User: The target is UPF0102 protein FD137_992, from Spirochaetota.

Target sequence: MGREGESEVADILRAEGWTVVARNFRSSRGEIDLIAIRGDEIIFVEVKRWRRYDEAELFRAINGQKIRKIIETSKLFLSKYRQYNGKRIRYDVMFLSSDSSPRRYEGAFDDTV

Starting antibody Fv: VH: QVQLVQSGAEVKKPGSSVKVSCKASGYTFSNSAISWVRQAPGQGLEYLGIIIPFLDYTNYNEKFKGRVTITADKSTSTAYMELSSLRSEDTAVYYCARRSFFALNPEDSFGVWGQGTMVTVSS VL: DVVMTQSPLSLPVTLGQPASISCRSSQSLLSDSGNNYLYWFQQRPGQSPRRLIYEGSNRSSGVPDRFSGSGSGTDFTLKISRVEAEDVGVYYCMQAKKTPYTFGQGTKLEIK

Structure prediction before any mutation:
Amino acid sequence: MGREGESEVADILRAEGWTVVARNFRSSRGEIDLIAIRGDEIIFVEVKRWRRYDEAELFRAINGQKIRKIIETSKLFLSKYRQYNGKRIRYDVMFLSSDSSPRRYEGAFDDTV
Amino acid sequence: QVQLVQSGAEVKKPGSSVKVSCKASGYTFSNSAISWVRQAPGQGLEYLGIIIPFLDYTNYNEKFKGRVTITADKSTSTAYMELSSLRSEDTAVYYCARRSFFALNPEDSFGVWGQGTMVTVSS
Amino acid sequence: DVVMTQSPLSLPVTLGQPASISCRSSQSLLSDSGNNYLYWFQQRPGQSPRRLIYEGSNRSSGVPDRFSGSGSGTDFTLKISRVEAEDVGVYYCMQAKKTPYTFGQGTKLEIK
């Protein structure tokens, strides 16, 4: 996912009152595109660009292995930045397309999976 | 349990339209796509198109361009397929099938089908 | 469109014997991530299709282990190690890599 798409999503989140606290957070277990807080919530956001002719790949865009890496990386983030402990955790996916407005899938998955 | 329940059989005249419903239960409707497939008597399976509600996205088999419309109503967890300008060769059983996003469970695509809706086009 | 070709189209089998159904696609069904967008379905008389195999080789929950799928890219096979009476029906392969998604012609399995 390119820097341009992450910047677009960061601007959308800020307009909604979120504070972006990290971009491209990386660990030995994976990476997270955006991390943001608002009140007692923290969201970990995966940004996914897709095209209409790639419809079948859309259903494979975030597989189980990727989800596990995101969840593991989020736990490492929270262990490193303990000031965010106690916040409600949510994992979101932001879908970007050149021919439609961005769409957010709030709570696309959770840690119990 | 995850279920797709379709509307009942219909008899239509050539040139008219039919709208088949597919009501979902047992999962959050907007989290999955609904595909539509038909089967003419004694024939194989043919894909019509798909709707992905949370993306406001539809895609249709070009064979049916201009005649098929797929919609969804999130408040009733129901998808609809409408086929217009009906011809006798549109006589078929019409199925809906679920295709899930985020394959946490690799069994989630095309694993749940509606019971089918027979549409007969005759004069 | 991706053309899916099944063989045989008619498959009479003696109870307890193995059966094998071939499916060939006109284009590779292998994804960039290494998964095959290939599904196998069983359709018993008067019923909706039932998914047997997903992604080329993975058996669906509740499907007996006498069913197996193999192959990759353009050539796929469904095998039944010992055919039972309840296996009568029509078997379809389907590709879900490129729209429109397309099915093979179907293979009618009968007990002879």
């Amino acid at each position: 996912m390119g820097r341009e798409g992450e910047s677009e999503v960061a601007d959308i989140l800020r307009a909604e009152g979120w504070t972006v606290v990290a971009r491209n957070f990386r660990s030995s277990r994976g990476e997270i595109d955006l991390i943001a807080i608002r009140g007692d919530e923290i969201i970990f956001v995966e940004v996914k660009r897709w095209r209409r002719y790639d419809e079948a790949e859309l259903f494979r865009a975030i597989n189980g292995q990727k989800i596990r890496k995101i969840i593991e990386t989020s736990k490492l983030f929270l262990s490193k930045y303990r000031q965010y402990n106690g916040k409600r955790i949510r994992y979101d996916v932001m879908f970007l397309s050149s021919d439609s407005s961005p769409r957010r899938y709030e709570g696309a998955f959770d840690d119990t999976v | 349990q995850v279920q797709l329940v379709q509307s009942g059989a219909e008899v239509k005249k050539p040139g008219s339209s039919v709208k088949v419903s597919c009501k979902a239960s047992g999962y959050t409707f907007s989290n999955s796509a609904i595909s539509w497939v038909r089967q003419a008597p004694g024939q194989g399976l043919e894909y019509l198109g798909i709707i992905i509600p949370f993306l406001d996205y539809t895609n249709y088999n070009e064979k049916f361009k201009g005649r098929v419309t797929i919609t969804a109503d999130k408040s009733t967890s129901t998808a609809y397929m409408e086929l217009s300008s009906l011809r006798s060769e549109d006589t078929a059983v019409y199925y809906c099938a679920r295709r899930s996003f985020f394959a946490l469970n690799p069994e989630d695509s095309f694993g749940v089908w509606g019971q089918g809706t027979m549409v007969t086009v005759s004069s | 469109d991706v053309v899916m070709t099944q063989s045989p189209l008619s498959l009479p089998v003696t109870l307890g014997q193995p059966a094998s159904i071939s499916c060939r696609s006109s284009q590779s069904l292998l994804s960039d991530s290494g998964n095959n967008y290939l599904y196998w379905f069983q359709q018993r008389p008067g019923q909706s299709p039932r998914r047997l195999i997903y992604e080329g080789s993975n058996r669906s929950s509740g499907v007996p282990d006498r069913f197996s799928g193999s192959g990759s890219g353009t050539d796929f096979t469904l095998k039944i190690s010992r055919v039972e009476a309840e296996d009568v029906g029509v078997y379809y392969c389907m590709q879900a890599k490129k729209t429109p998604y397309t099915f093979g012609q179907g293979t009618k399995l009968e007990i002879k």

Reply: All structures and binding effects here are computed estimates that experiments would have to confirm.

User: With each chain numbered sequentially, what do VH Phe54Tyr, VL Asp32Arg and VL Glu55Lys do in round one?

Reply: The start has no reliable pose, so the original contacts are unknown. The variant is a poorer predicted binder, and the start is kept. The added hydroxyl and charge reversals leave the pose uncertain, offering no structural explanation.

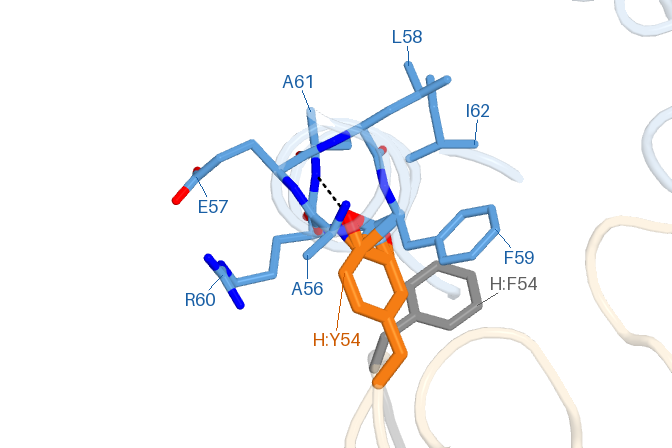
VH Phe54Tyr near target Ala56 to Ile62, with the old binder overlaid on the new pose, the old side chain gray, the new orange and target residues blue. Here and below, any dashes link polar atoms that lie close in one sampled model; a bond that most other predictions lack is treated as absent in the text.

User: What about VH Leu55Glu, Arg99Gln and Phe102Tyr, from that same start?

Reply: Together they are predicted to weaken binding and are dropped. Again the antibody cannot be placed reliably, so no particular contact can be blamed.

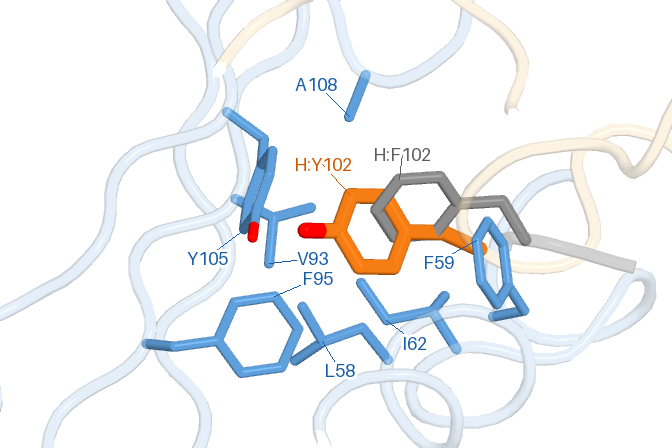
VH Phe102Tyr among target residues including Ile62, Val93, Phe95 and Tyr105.

User: Round three tries VL Ser33Asp in CDR-L1, where serine has no established partners. What happens?

Reply: This is a far better predicted binder and becomes the best design so far. The aspartate only grazes target Arg60 and Asn63. Its negative charge may suit the nearby arginine, but such faint contacts do not explain so large a gain.

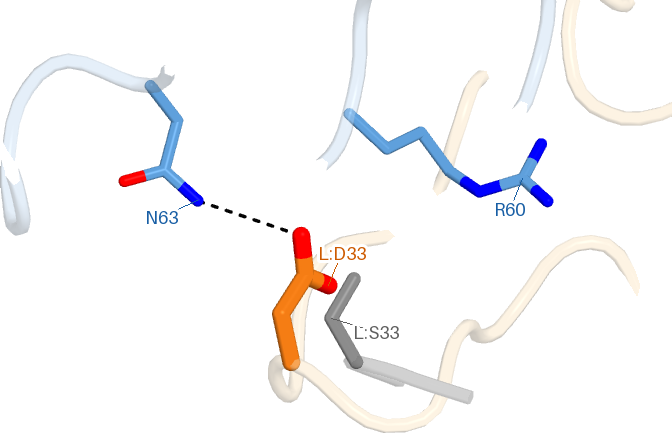
VL Ser33Asp beside target Arg60 and Asn63.

User: What if VL Asp33Asn is paired with VH Phe54Val?

Reply: VH Phe54, in CDR-H2, rests against target Phe95, Arg103, Arg104 and Tyr105, with a backbone hydrogen bond to Arg103. The pair is far inferior by the score. Valine retains only target Tyr105, asparagine finds no steady partner, and neighbouring CDR-H2 backbone bonds to target Arg52 disappear. Lost aromatic surface, lost charge or both could be responsible.

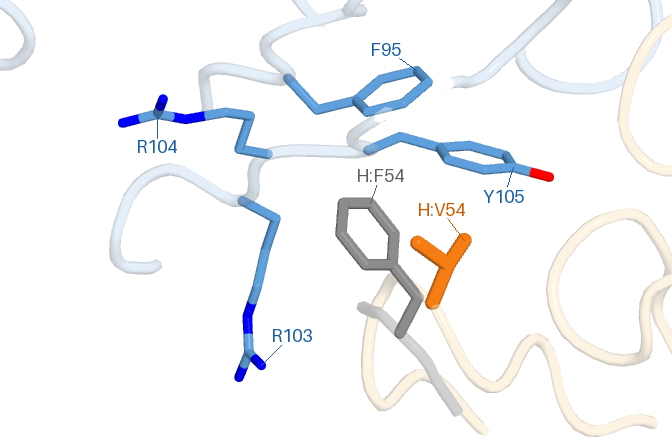
VH Phe54Val against target Phe95, Arg103, Arg104 and Tyr105.

User: How do VH Phe102Arg and VL Tyr101Trp fare?

Reply: VH Phe102, in CDR-H3, nestles among target Ile62, Val93, Tyr105 and Ala108. VL Tyr101, in CDR-L3, hydrogen-bonds to target Glu55 and touches Ala56. The edits are predicted to weaken binding greatly, and no dependable pose remains. Burying a charge in a hydrophobic pocket is a plausible cause, though the bulkier tryptophan may contribute.

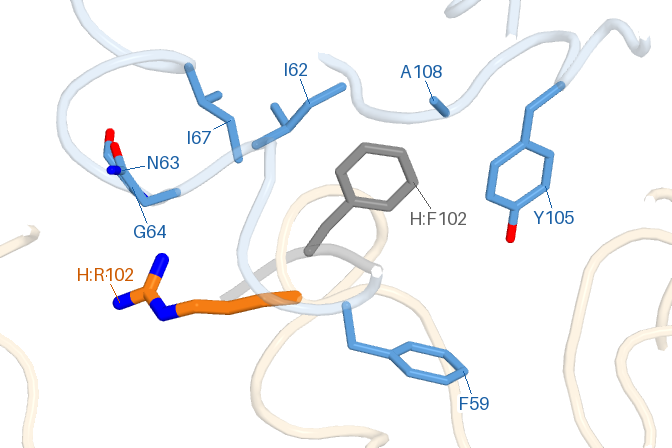
VH Phe102Arg near target Phe59, Ile62, Ile67, Tyr105 and Ala108.

User: Round six combines VH Ser100Ala, VH Phe101Met and VL Thr99Ser. What changes?

Reply: Beforehand, VH Ser100 brushes target Phe59, VH Phe101 lies against target Leu58, Phe59 and Phe95, and VL Thr99 skims target Glu55 and Ala56. The combination is superior by the score, so all three carry forward. Alanine still brushes target Phe59, methionine contacts Phe59 and Tyr105, and the new serine's backbone bonds to Asp54, while VH Tyr57 loses a bond to target Arg52. Methionine's flexibility or the new bond may help, but neither is tested alone.

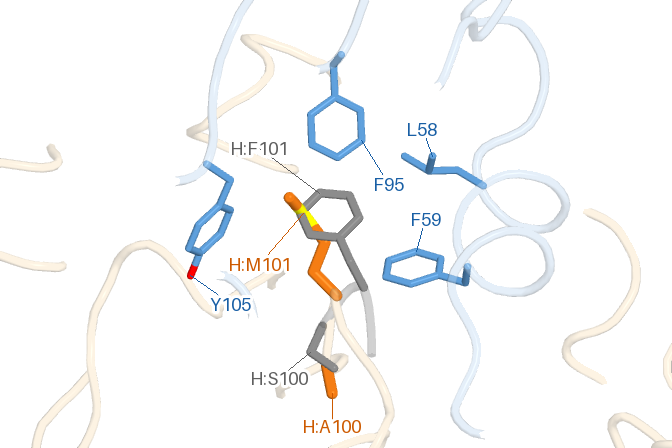
VH Phe101Met and Ser100Ala with target Leu58, Phe59, Phe95 and Tyr105.

User: And VL Ser31Asp with VL Lys97Phe?

Reply: Both old residues meet target Arg60, the serine faintly and the lysine through a backbone hydrogen bond. The pair is predicted to strengthen binding and joins the best design so far. Phenylalanine keeps that bond and leans on the arginine, while the new aspartate grazes target Arg60 and Asn63. VL Asp33 also gains a salt bridge to target Lys66. A more negative VL surface probably suits this basic patch, although the credit cannot be divided.

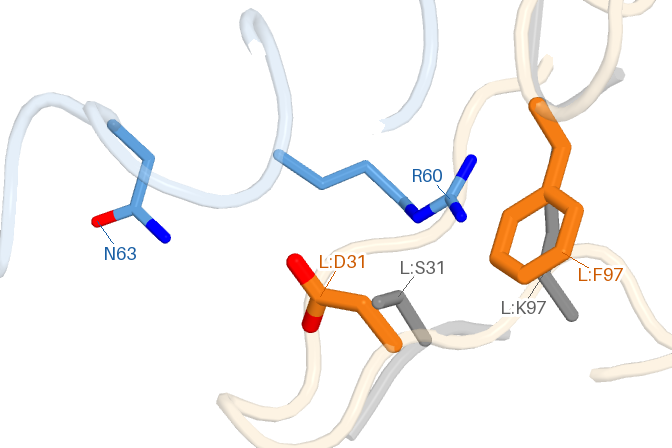
VL Lys97Phe and Ser31Asp beside target Arg60 and Asn63.

User: What does VH Ala103Ser do?

Reply: This CDR-H3 alanine just reaches target Gly64 and Ile67. Predicted binding is essentially unchanged, so alanine stays. Serine makes the same glancing contacts, suggesting its hydroxyl has little to do here.

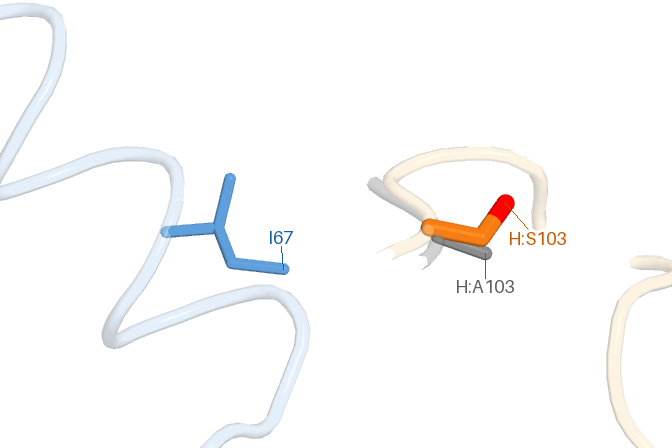
VH Ala103Ser next to target Ile67.

User: How about VH Ile50Asn in round nine?

Reply: The CDR-H2 isoleucine sits against target Glu55. Replacing it gives a poorer predicted binder. Asparagine adds a hydrogen bond to that glutamate, but VH Tyr57 loses one, and VH Leu55 and Asp56 lose their backbone bonds to target Arg52. The new bond seems to come at the expense of the surrounding network.

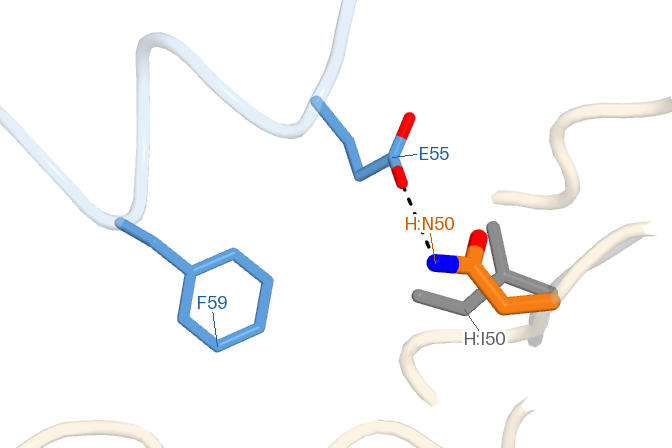
VH Ile50Asn with target Glu55 and Phe59.

User: What follows from VL Ser99Gly?

Reply: In the best design so far, this serine hydrogen-bonds to target Glu55. The variant is about level by the score, and serine is retained. Glycine bonds through its backbone to target Asp54, which may offset the missing hydroxyl.

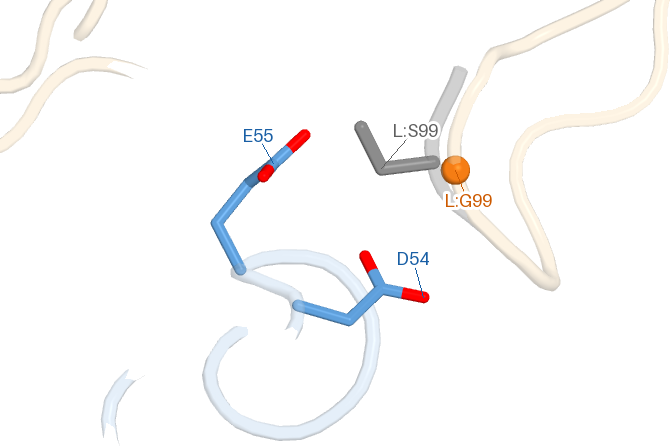
VL Ser99Gly near target Asp54 and Glu55.

User: Next come VH Phe102Ile, VH Leu104Asn and VL Asp31Gln. How do they compare?

Reply: VH Phe102 fills its pocket, now including target Phe95. VH Leu104 covers target Ile67 and Ile71, and VL Asp31 grazes target Arg60 and Asn63. This set is inferior by the score. Isoleucine reaches the same pocket residues, asparagine shifts to target Phe109, and glutamine hydrogen-bonds to target Arg60. Uncovering the target's isoleucines may be costly, as may losing the ring or the negative charge.

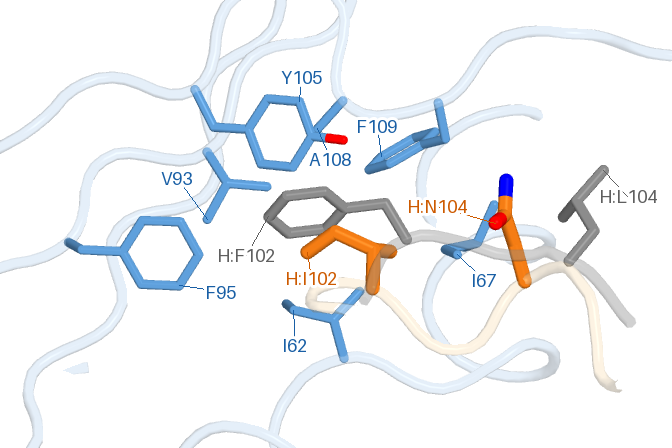
VH Phe102Ile and Leu104Asn among target residues including Ile62, Ile67, Phe95 and Phe109.

User: What about VH Arg99Ala with VL Asp33Ser?

Reply: The CDR-H3 arginine lies on target Phe59, while the aspartate bonds to target Asn63 and Gln65 and pairs with Lys66. Weaker binding is predicted. Alanine has no lasting contact, and serine bonds only to target Gln65. Losing the salt bridge probably matters, consistent with round three, though removing the arginine could also hurt.

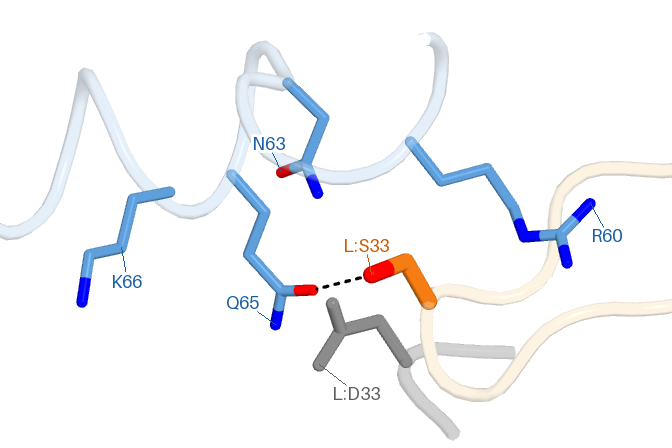
VL Asp33Ser with target Arg60, Asn63, Gln65 and Lys66.

User: Round thirteen is VL Tyr101Glu. What is the result?

Reply: The tyrosine both touches and hydrogen-bonds to target Glu55. The glutamate variant is a poorer predicted binder. It puts a negative charge beside that target carboxylate, likely trading a favorable bond for repulsion.

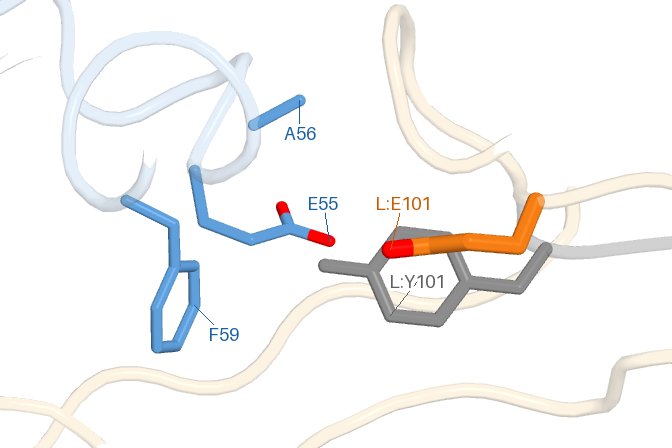
VL Tyr101Glu near target Glu55, Ala56 and Phe59.

User: And VH Asn31Ser, VH Phe102Ala and VL Phe97Lys together?

Reply: VH Asn31, in CDR-H1, bonds to target Tyr105 through backbone and side chain, VH Phe102 occupies the hydrophobic pocket, and VL Phe97 leans on target Arg60. By the score, the variant is far inferior. Serine loses the side-chain bond, alanine scarcely reaches target Ala108, and lysine keeps the contacts with target Arg60. The emptied pocket is the likeliest cause, though it is not isolated.

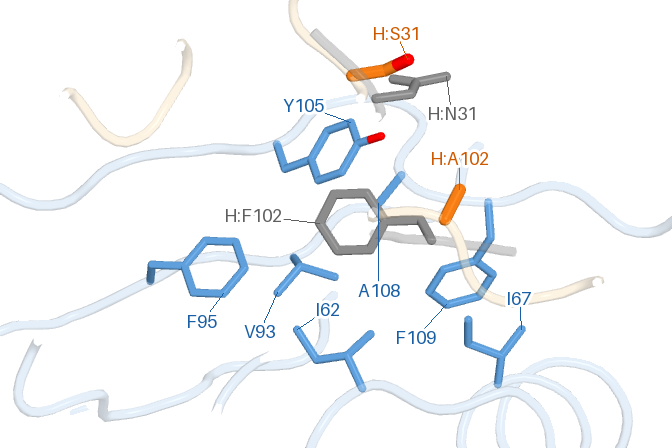
VH Phe102Ala and Asn31Ser with target residues including Ile62, Val93, Tyr105 and Ala108.

User: How does VL Phe97Asp fare, given that the ring rests on target Arg60?

Reply: It is predicted to weaken binding. Aspartate keeps the backbone bond and even forms a salt bridge with that arginine. However, the ring's packing is gone, positive VL Lys98 now lies near the arginine, and VL Tyr101 loses its bond to target Glu55. The salt bridge apparently cannot repay those costs.

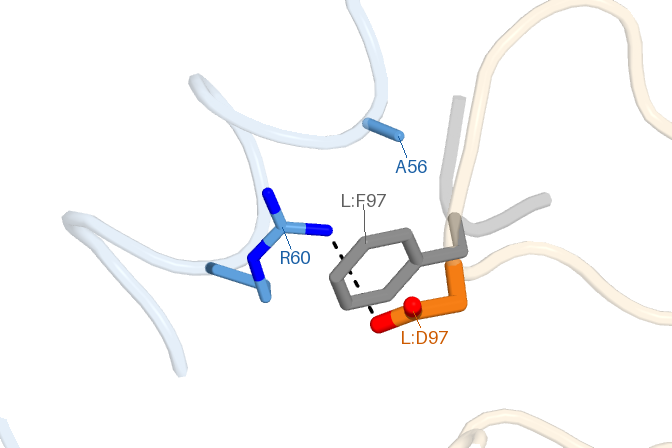
VL Phe97Asp beside target Ala56 and Arg60.

User: Which design ranks highest overall?

Reply: The round seven design, carrying VH Ser100Ala and Phe101Met with VL Ser31Asp, Ser33Asp, Lys97Phe and Thr99Ser. It is a far better predicted binder than the start, with moderate confidence in its modelled interface.

Its sequence: VH: QVQLVQSGAEVKKPGSSVKVSCKASGYTFSNSAISWVRQAPGQGLEYLGIIIPFLDYTNYNEKFKGRVTITADKSTSTAYMELSSLRSEDTAVYYCARRAMFALNPEDSFGVWGQGTMVTVSS VL: DVVMTQSPLSLPVTLGQPASISCRSSQSLLDDDGNNYLYWFQQRPGQSPRRLIYEGSNRSSGVPDRFSGSGSGTDFTLKISRVEAEDVGVYYCMQAFKSPYTFGQGTKLEIK

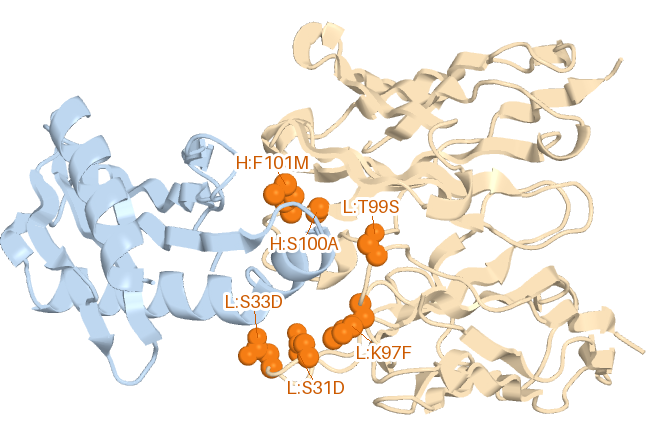
The whole final complex, with the target pale blue, the binder pale orange and side chains differing from the start as orange spheres.

User: What does this target want from a binder?

Reply: The predictions favor large hydrophobic side chains on its nonpolar surface: VH Phe102 in the pocket around target Ile62 and Val93, VH Phe54 against target Phe95 and Tyr105, and VH Leu104 over target Ile67 and Ile71. That evidence comes from combined edits.

Single edits support an acid at VL 33 near target Lys66, an aromatic ring over an acid at VL 97 against target Arg60, and VH Ile50 and hydrogen-bonding VL Tyr101 around target Glu55. VH 103 and VL 99 tolerate the small substitutions tried.

The predictions disfavor shrinking or charging VH 102, placing an acid beside target Glu55, and adding a polar bond at the cost of existing packing or the CDR-H2 backbone bonds to target Arg52.